Scientist: The target is an oxidoreductase: MELPEDAILPLPPPFMFACGECAALLASLAEAIRRDEGCFYEQLAVARHIAAAHPEDIPPPHTSGCTRCPQYAGRSDIEDVWAEHRARDLFLHESVARLL

The starting antibody Fv, numbered sequentially along its heavy (HC) and light (LC) chains, is: VH: QVQLVQSGAEVKKPGASVKVSCKASGYISNGYLVNWVRQAPGQGLEWMGEIHTYFGIIYYDEKFQGRVTMTRDTSISTAYMELSRLRSDDTAVYYCARKRIGTKDRHYYWGQGTTVTVSS VL: DIQMTQSPSFLSASVGDRVTITCRASQSISTHLAWYQQKPEKAPKRLIYKASNLLSGVPSRFSGSGSGTEFTLTISSLQPEDFATYYCQQSYSTTSTFGQGTKLEIK

The two are predicted to dock like this:
């Protein structure tokens, strides 16, 4: 039995509504949806901003189903890459977010 | 199956306000984009505005700016459209239409329509 | 607002005919154009998005084309259930607009 892909899309966290840059990125995402476009690049842009500007709000490391988090753990030279990887959970389906 | 159920018909006097509700159930209850569209008797479709239920982003057509307010309550999967200072030419069927952010689903799912009659 | 003008406003045709409906935008909207079918006393149904992409469940006799300012909806072999009013809609701008509609009558 196949589960619907769209059943688990994440919601924007509350902190985003208090940030002007987040609001602009959410507006770009909404525009893509309205135009019947894919929103993959907009989702990546949101994740990149959160990783850089909202470090306290980045999701924790994945505990299962991810090959990237074990590779990043314990490597201080790529902490920013790992932060961005985890931030993608906020706006991408987990099956895609964990591959990137 | 997807169902959007709108509130019942309304009869209003000029100058009053009307608030139409649109409740989603099933597959579309997680829909992110809600459009409000009206249709006067014998006329075409007229876009009024849209609200992104999770993003909190709202756009109104300029002819309704200042008279229309779109809100939502995500806990009960319901969107609302309120139109104030009603005039006789606001008599129409008011539709809500929801679109989901699913990767391949580009359908709009429509409510049954709400007839609003404005008469003196 | 971007104005959308459909032609013709009324069209009468026989079962089996090829039917074309045109939509013109007052400025370029790229491919951000959708087509809708509305039957009497029913809500509209989306047929085509992004000018040429058929929604799932829409019969393959429906097709769309165009970009920029000129768009067409074509029904390759008209069926009795295709009696309806057809609308184009632009979603290029944050303020979307519909064409005035084309009423298709089956002889």
């Amino acid at each position: 039995m196949e589960l619907p892909e769209d059943a688990i899309l994440p919601l924007p966290p509350p902190f985003m509504f208090a940030c002007g840059e987040c609001a602009a990125l959410l507006a770009s995402l909404a525009e893509a949806i309205r135009r019947d476009e894919g929103c993959f690049y907009e989702q990546l842009a949101v994740a990149r901003h959160i990783a850089a500007a909202h470090p306290e709000d980045i999701p924790p490391p994945h505990t299962s189903g991810c090959t990237r988090c074990p590779q990043y753990a314990g490597r201080s030279d790529i902490e920013d890459v790992w932060a961005e990887h985890r931030a993608r959970d906020l706006f991408l389906h987990e099956s895609v977010a964990r591959l990137l | 199956q997807v169902q959007l159920v709108q509130s019942g018909a309304e009869v209003k006097k000029p100058g009053a306000s009307v608030k139409v509700s649109c409740k989603a159930s099933g597959y579309i209850s997680n829909g992110y984009l809600v459009n409000w569209v009206r249709q006067a008797p014998g006329q075409g479709l007229e876009w009024m505005g849209e609200i992104h239920t999770y993003f909190g982003i709202i756009y109104y057509d300029e002819k309704f700016q200042g008279r229309v307010t779109m809100t939502r309550d995500t806990s009960i999967s319901t969107a609302y459209m309120e139109l104030s200072r009603l005039r006789s030419d606001d008599t129409a069927v008011y539709y809500c239409a929801r679109k989901r952010i699913g990767t391949k689903d580009r359908h709009y799912y429509w409510g049954q329509g709400t007839t609003v009659t404005v008469s003196s | 607002d971007i104005q959308m003008t459909q032609s013709p406003s009324f069209l009468s045709a026989s079962v089996g005919d090829r039917v074309t409906i045109t939509c013109r935008a007052s400025q370029s909207i790229s491919t951000h154009l959708a087509w809708y079918q509305q039957k009497p006393e029913k809500a509209p149904k989306r047929l085509i998005y992004k000018a040429s992409n058929l929604l799932s469940g829409v019969p393959s006799r429906f097709s769309g084309s165009g970009s920029g300012t000129e768009f067409t909806l074509t029904i390759s072999s008209l069926q009795p259930e295709d009696f309806a009013t057809y609308y184009c809609q632009q979603s290029y701008s944050t303020t979307s607009t519909f064409g005035q509609g084309t009423k298709l009558e089956i002889k």

Colleague: The structures are modeled, so every effect on binding is a prediction rather than a measurement.

Scientist: Would HC p.Tyr59Met likely compromise the binder's hold?

Colleague: Yes, a weaker hold is predicted. HC Tyr59 has no consistent target contact, yet the methionine candidate cannot be placed reliably. The contacts don't explain why.

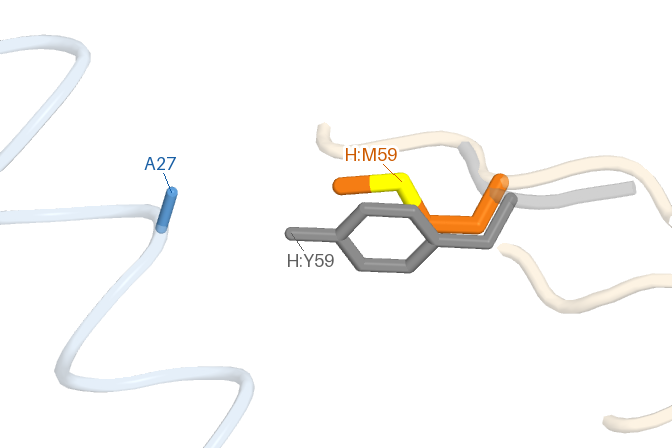
HC p.Tyr59Met near target Ala27, with the old side chain gray, the new orange and the target blue. These views use one predicted model apiece and draw its polar contacts as dashes; a bond that most other predictions lack is treated as absent in the text.

Scientist: Do HC p.Glu50Asp, HC p.Phe55His and LC p.Ser91Asn compromise binding relative to our reference, the starting design?

Colleague: Yes, severely, in the prediction. HC Glu50 and LC Ser91 originally hold target Arg34, while HC Phe55 covers target Pro12, Leu26, Leu29 and Ala30. No dependable arrangement emerges afterward. A shorter acid might miss the salt bridge, and histidine may suit that greasy patch poorly.

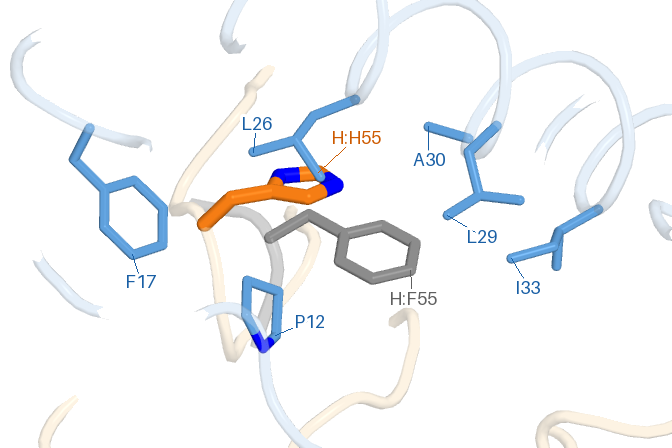
HC p.Phe55His overlaid on the earlier pose, near target Leu26, Leu29 and Ala30.

Scientist: Would you keep or drop HC p.Lys99Arg with HC p.Gly102Phe?

Colleague: Keep it as the new reference; predicted binding improves. Arginine preserves lysine's salt bridge to target Asp36 and hydrogen bond to the Ile33 backbone. Where glycine made no lasting contact, phenylalanine meets target Leu3, Leu9, Cys39 and Gln43. The binder also shifts, bringing its first HC loop against target Glu5, Ala7 and Ile8. Burying the ring plausibly helps, though neither swap is isolated.

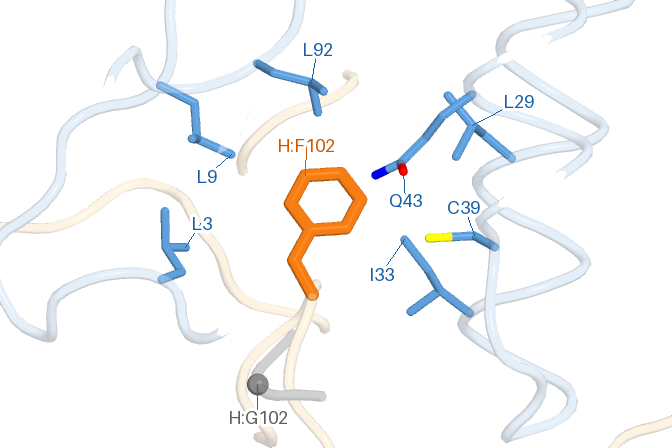
HC p.Gly102Phe among target Leu3, Leu9, Cys39 and Gln43, with the old binder overlaid on the new pose.

Scientist: How would binding shift with HC p.Arg100Trp?

Colleague: It is predicted to weaken sharply. Arginine bonds to the target's Leu3 backbone and lies against Glu5. Tryptophan keeps both and reaches further, but HC Asn30 loses target Ile8 and HC Phe102 loses target Cys39. Positive charge may suit this acidic stretch better than bulk.

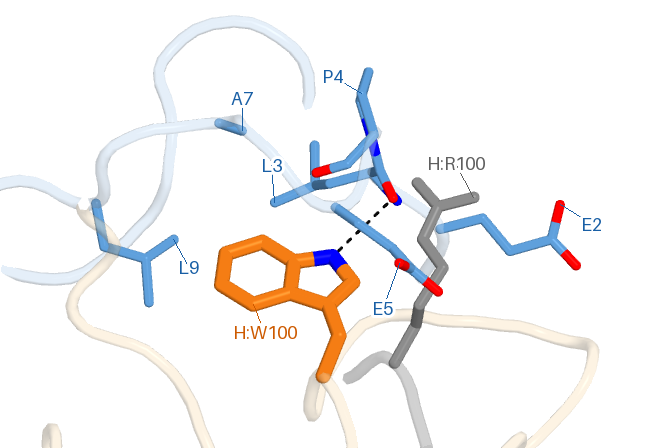
HC p.Arg100Trp beside target Leu3, Pro4 and Glu5.

Scientist: Would LC p.His32Phe with LC p.Ser91His likely loosen the hold?

Colleague: Unlikely; the modeled hold stays about the same, and the reference stands. Phenylalanine still rests against target Arg35 and Glu37 but cannot hydrogen-bond to the Arg35 backbone. LC His91 gives up serine's bonds to target Arg34, and LC Lys50 loses its bridge to target Glu37. Why these losses cost so little is unclear.

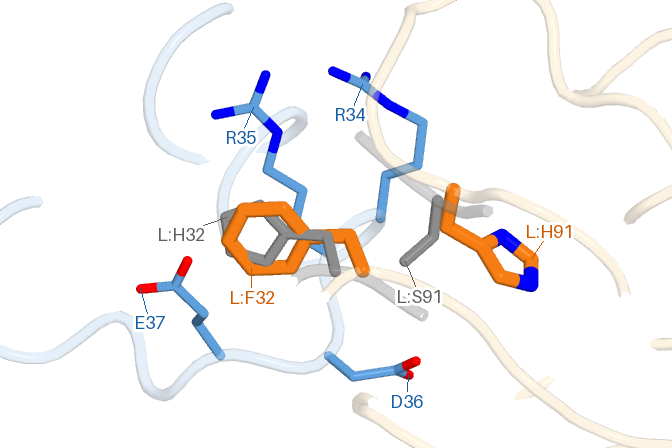
LC p.Ser91His and LC p.His32Phe along target Arg34 through Glu37.

Scientist: Does HC p.Asn30Trp compromise binding relative to the reference?

Colleague: Yes, predicted binding falls steeply. Asparagine nestles against target Ile8 and Leu9, hydrogen-bonding to the latter's backbone. Tryptophan leaves the binder's placement uncertain, suggesting this site needs something small and polar.

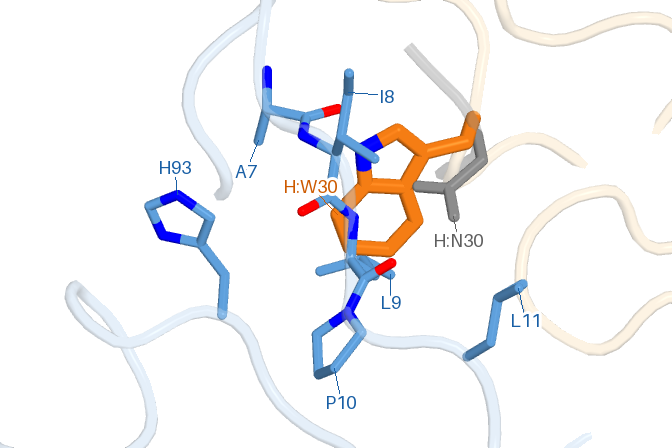
HC p.Asn30Trp overlaid on the earlier pose, near target Ile8 and Leu9.

Scientist: Keep or drop the candidate with HC p.Arg99Tyr, HC p.Ile101Leu and LC p.Ser91Gly?

Colleague: Drop it; computed binding suffers badly, and no credible complex emerges. In the reference, these positions meet target Asp36, the Leu9 and Ile33 patch, and Arg34, respectively. Tyrosine cannot replace arginine's salt bridge, although any of the swaps could contribute.

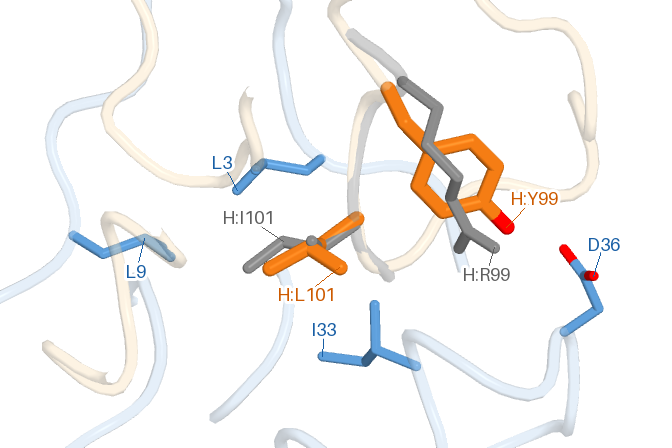
HC p.Arg99Tyr and HC p.Ile101Leu overlaid on the earlier pose, near target Leu9, Ile33 and Asp36.

Scientist: How would binding shift with HC p.Leu33Glu?

Colleague: A large weakening is expected. Leucine leans on target Ile33, whereas the glutamate candidate has no trustworthy fit. Pressing a charge against hydrocarbon probably costs hydration with nothing in return.

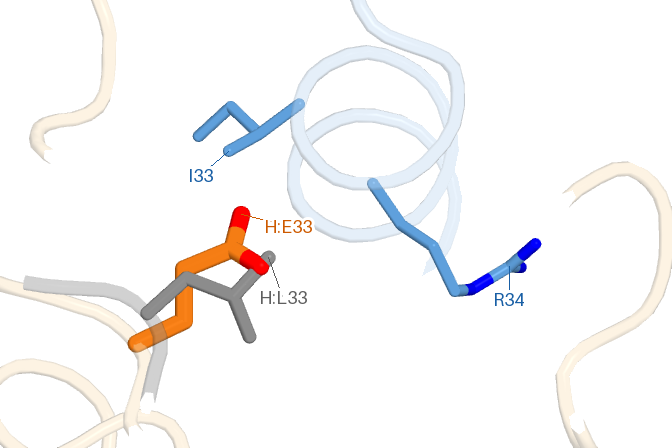
HC p.Leu33Glu overlaid on the earlier pose, beside target Ile33 and Arg34.

Scientist: Would HC p.Phe102Ile with LC p.Ser91Asp likely compromise the hold?

Colleague: Yes, greatly, by prediction. The ring's contacts around target Leu3 and Leu9 and serine's bonds to target Arg34 give way to an unresolved arrangement. Branched isoleucine may fill the pocket poorly, or aspartate may sit badly near backbone oxygens.

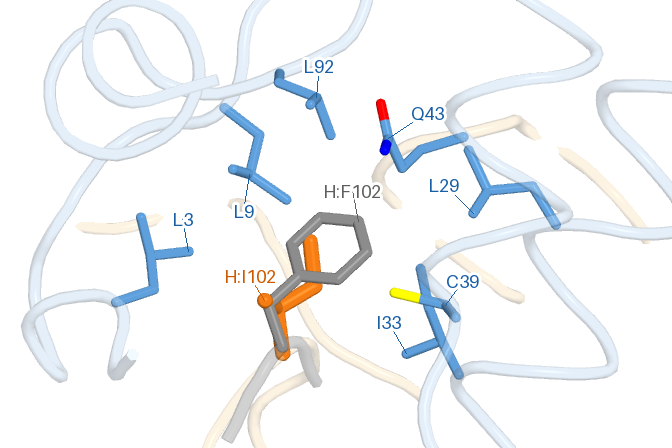
HC p.Phe102Ile among target Leu3, Leu9, Cys39 and Gln43.

Scientist: Does HC p.Ile28Thr compromise binding?

Colleague: No, it's a predicted improvement and becomes the reference. Isoleucine contacts target Ile8, while threonine only grazes target Glu5. Elsewhere, HC Phe102 gains target Leu29 and HC Phe55 loses target Ala30. A smaller, polar residue may let the binder settle differently, but the local contacts explain little.

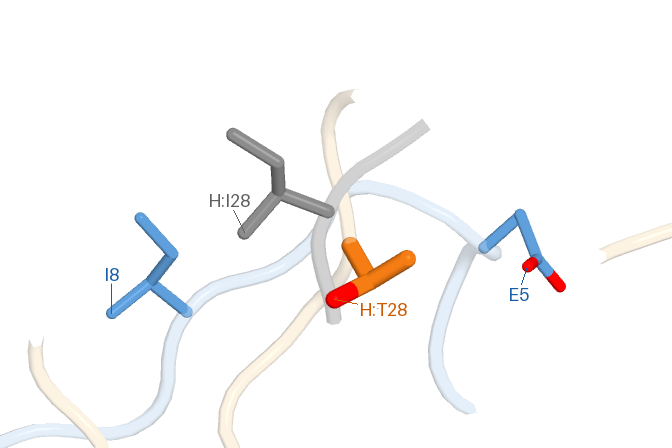
HC p.Ile28Thr near target Glu5 and Ile8.

Scientist: Would you keep HC p.Ile57Val with LC p.Ser91Tyr?

Colleague: Drop it; modeled binding suffers heavily. Valine loses isoleucine's contact with target Leu26 and scarcely reaches Ala30. Tyrosine keeps the backbone bond to target Arg34 and adds a bond to Asp36, but HC Glu50 loses its bridge to that arginine and HC Arg106 its bond to that aspartate. The gains apparently don't cover the losses.

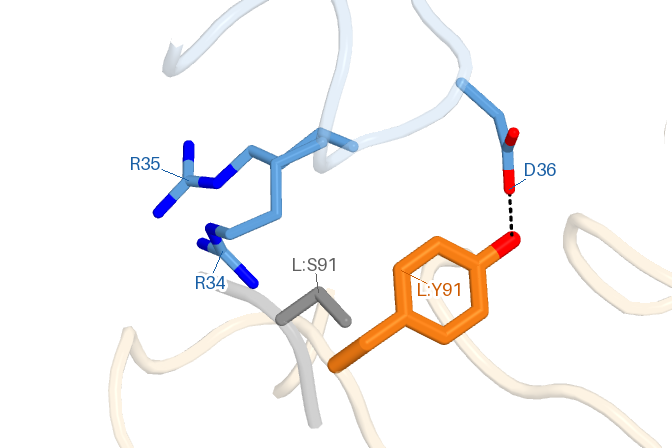
LC p.Ser91Tyr beside target Arg34, Arg35 and Asp36.

Scientist: How would binding shift with HC p.Gly31Ala, HC p.Phe55Leu and HC p.Gly56Asn?

Colleague: It is predicted to strengthen, making this the reference. Alanine newly brushes target Leu3 and Leu9. Leucine retains target Leu29 and gains Ala30, relinquishing Leu26, Ile33 and Phe91. Asparagine rests on target Phe17, which glycine hardly reached. HC Tyr54 also gains target Leu90, and HC Phe102 target Ile33. The fit may be snugger, but no single swap can take credit.

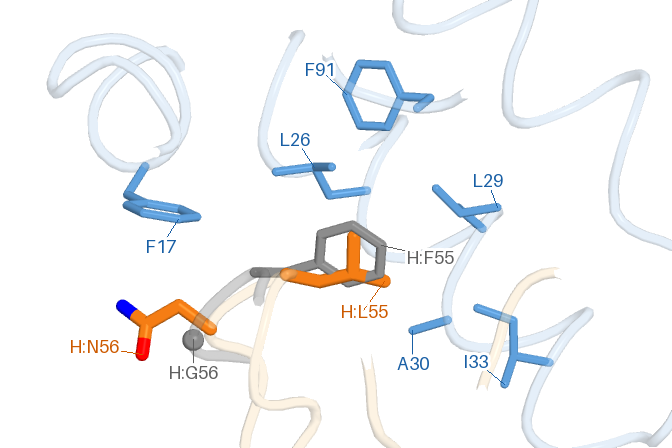
HC p.Phe55Leu and HC p.Gly56Asn near target Phe17, Leu29 and Ala30.

Scientist: Would HC p.Leu55Glu with HC p.Phe102Met likely loosen the hold?

Colleague: Yes, the predicted loss is large. Glutamate trades target Leu29 and Ala30 for Leu26, bringing charge to a nonpolar surface. Methionine keeps target Leu3 and Ile33 and adds Leu92, but loses Leu9, Leu29, Cys39, Gln43 and Phe91. A flexible chain may substitute poorly for the broad ring.

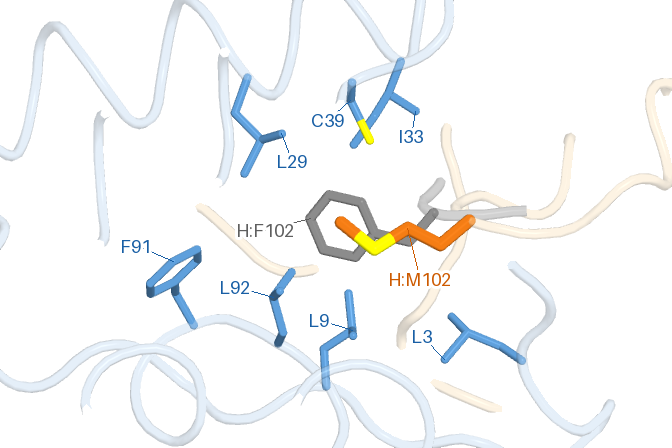
HC p.Phe102Met among target Leu3, Ile33 and Leu92.

Scientist: Do HC p.Tyr59Met, HC p.Arg99Asn and LC p.Lys50Tyr compromise binding?

Colleague: Yes, computed binding is far poorer, without a reliable structure. HC Tyr59 only skims the target, but HC Arg99 and LC Lys50 form salt bridges to target Asp36 and Glu37. Neutralizing both probably hurts, and the methionine swap is already unfavorable alone.

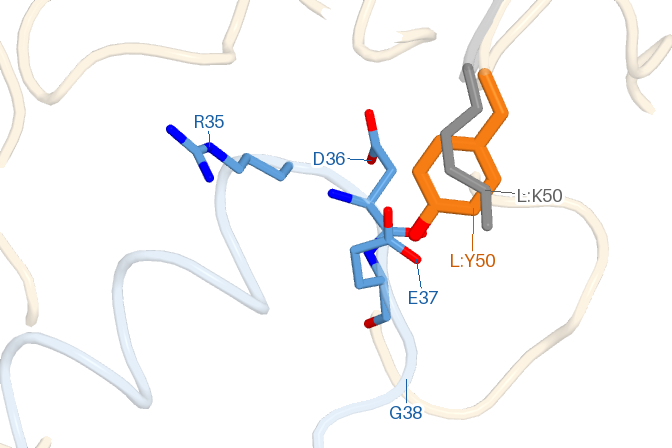
LC p.Lys50Tyr overlaid on the earlier pose, near target Asp36 and Glu37.

Scientist: Keep or drop LC p.His32Asp with LC p.Ser91Asp?

Colleague: Drop it; predicted binding suffers greatly. LC Asp32 exchanges histidine's bond to the target's Arg35 backbone for a salt bridge with that residue, but sits near target Glu37. LC Asp91 holds target Arg34 only through its own backbone. Repulsion and lost serine contacts may outweigh the new bridge.

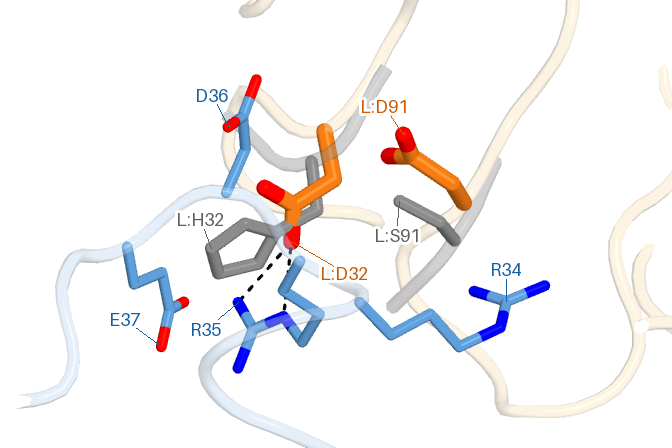
LC p.Ser91Asp and LC p.His32Asp along target Arg34 through Glu37.

Scientist: How would binding shift with HC p.Thr28His and LC p.Tyr92Glu?

Colleague: No real shift is predicted, so the reference stays. Histidine, like threonine, merely skirts target Asp6 through Ile8. Glutamate keeps tyrosine's backbone bond to target Arg35 and adds a salt bridge, perhaps offset by HC Phe102 losing target Leu3.

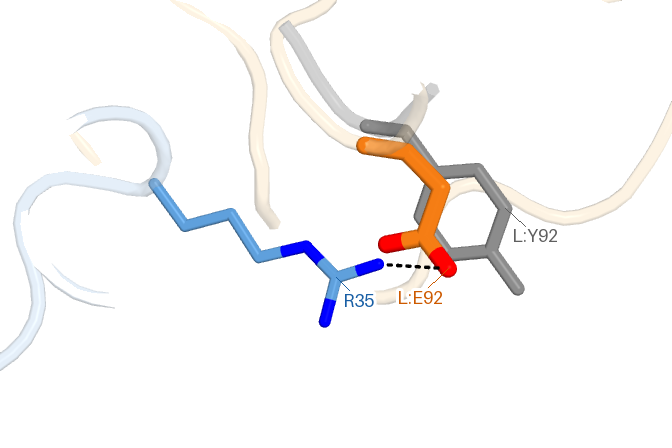
LC p.Tyr92Glu beside target Arg35.

Scientist: Would HC p.Glu50Trp, HC p.Arg106Tyr and LC p.Lys50Asn likely compromise the hold?

Colleague: Yes, a much weaker hold is expected, with no convincing placement. In the reference, HC Glu50 touches target Arg34, while HC Arg106 and LC Lys50 engage target Asp36 and Glu37. Lost positive charge or crowding by tryptophan could be responsible.

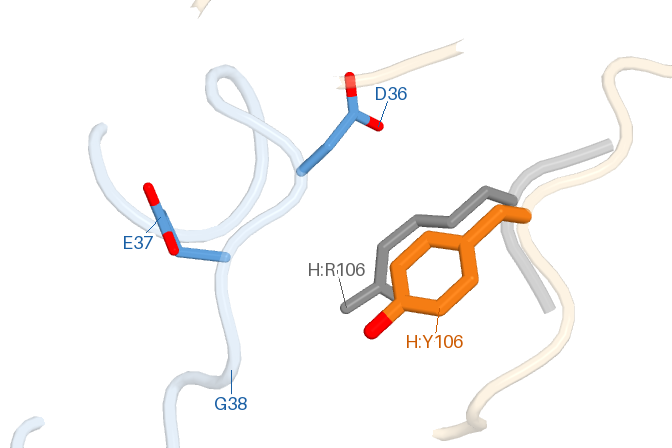
HC p.Arg106Tyr overlaid on the earlier pose, near target Asp36, Glu37 and Gly38.

Scientist: Do HC p.Asn56Val, LC p.His32Tyr and LC p.Ser91Tyr compromise binding?

Colleague: Yes, modeled binding declines. Valine loses asparagine's contact with target Phe17. The tyrosines hydrogen-bond to target Glu37 and Asp36, but the old side-chain bonds to the target's Arg35 and Arg34 backbone disappear. The exchange seems unfavorable, though the swaps can't be separated.

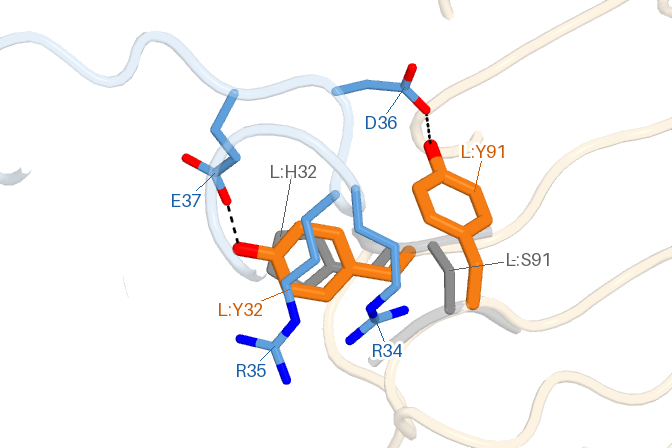
LC p.Ser91Tyr and LC p.His32Tyr along target Arg34 through Glu37.

Scientist: Which candidate is best overall?

Colleague: The one carrying HC p.Ile28Thr, p.Gly31Ala, p.Phe55Leu, p.Gly56Asn, p.Lys99Arg and p.Gly102Phe, with LC unchanged. It is predicted to bind far better than the start, with moderate confidence in its interface: VH: QVQLVQSGAEVKKPGASVKVSCKASGYTSNAYLVNWVRQAPGQGLEWMGEIHTYLNIIYYDEKFQGRVTMTRDTSISTAYMELSRLRSDDTAVYYCARRRIFTKDRHYYWGQGTTVTVSS VL: DIQMTQSPSFLSASVGDRVTITCRASQSISTHLAWYQQKPEKAPKRLIYKASNLLSGVPSRFSGSGSGTEFTLTISSLQPEDFATYYCQQSYSTTSTFGQGTKLEIK

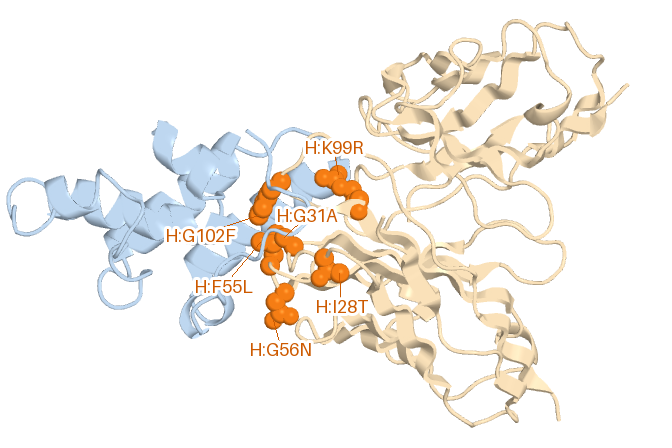
The final complex, with the target pale blue, the binder pale orange and changed side chains as orange spheres.

Scientist: What does this target want from a binder?

Colleague: The predictions favor nonpolar cover for target Leu3, Leu9 and the helix face from Leu26 to Ile33: an aromatic ring at HC 102, supported by HC Leu33, Tyr54, Leu55, Ile57 and Ile101. They favor compact polar residues at HC 28, 30 and 56, and arginine at HC 100 beside the target's acidic N-terminal stretch. Target Asp36 and Glu37 suit positive partners, namely HC Arg99 and Arg106 and LC Arg46 and Lys50, while LC 91 to 93 hold target Arg34 and Arg35 through backbone bonds.

Single swaps argue against tryptophan at HC 30 or 100, glutamate at HC 33 and methionine at HC 59. Combined swaps suggest, less certainly, avoiding acids at HC 55, LC 32 and LC 91, and any new contact that displaces established ones.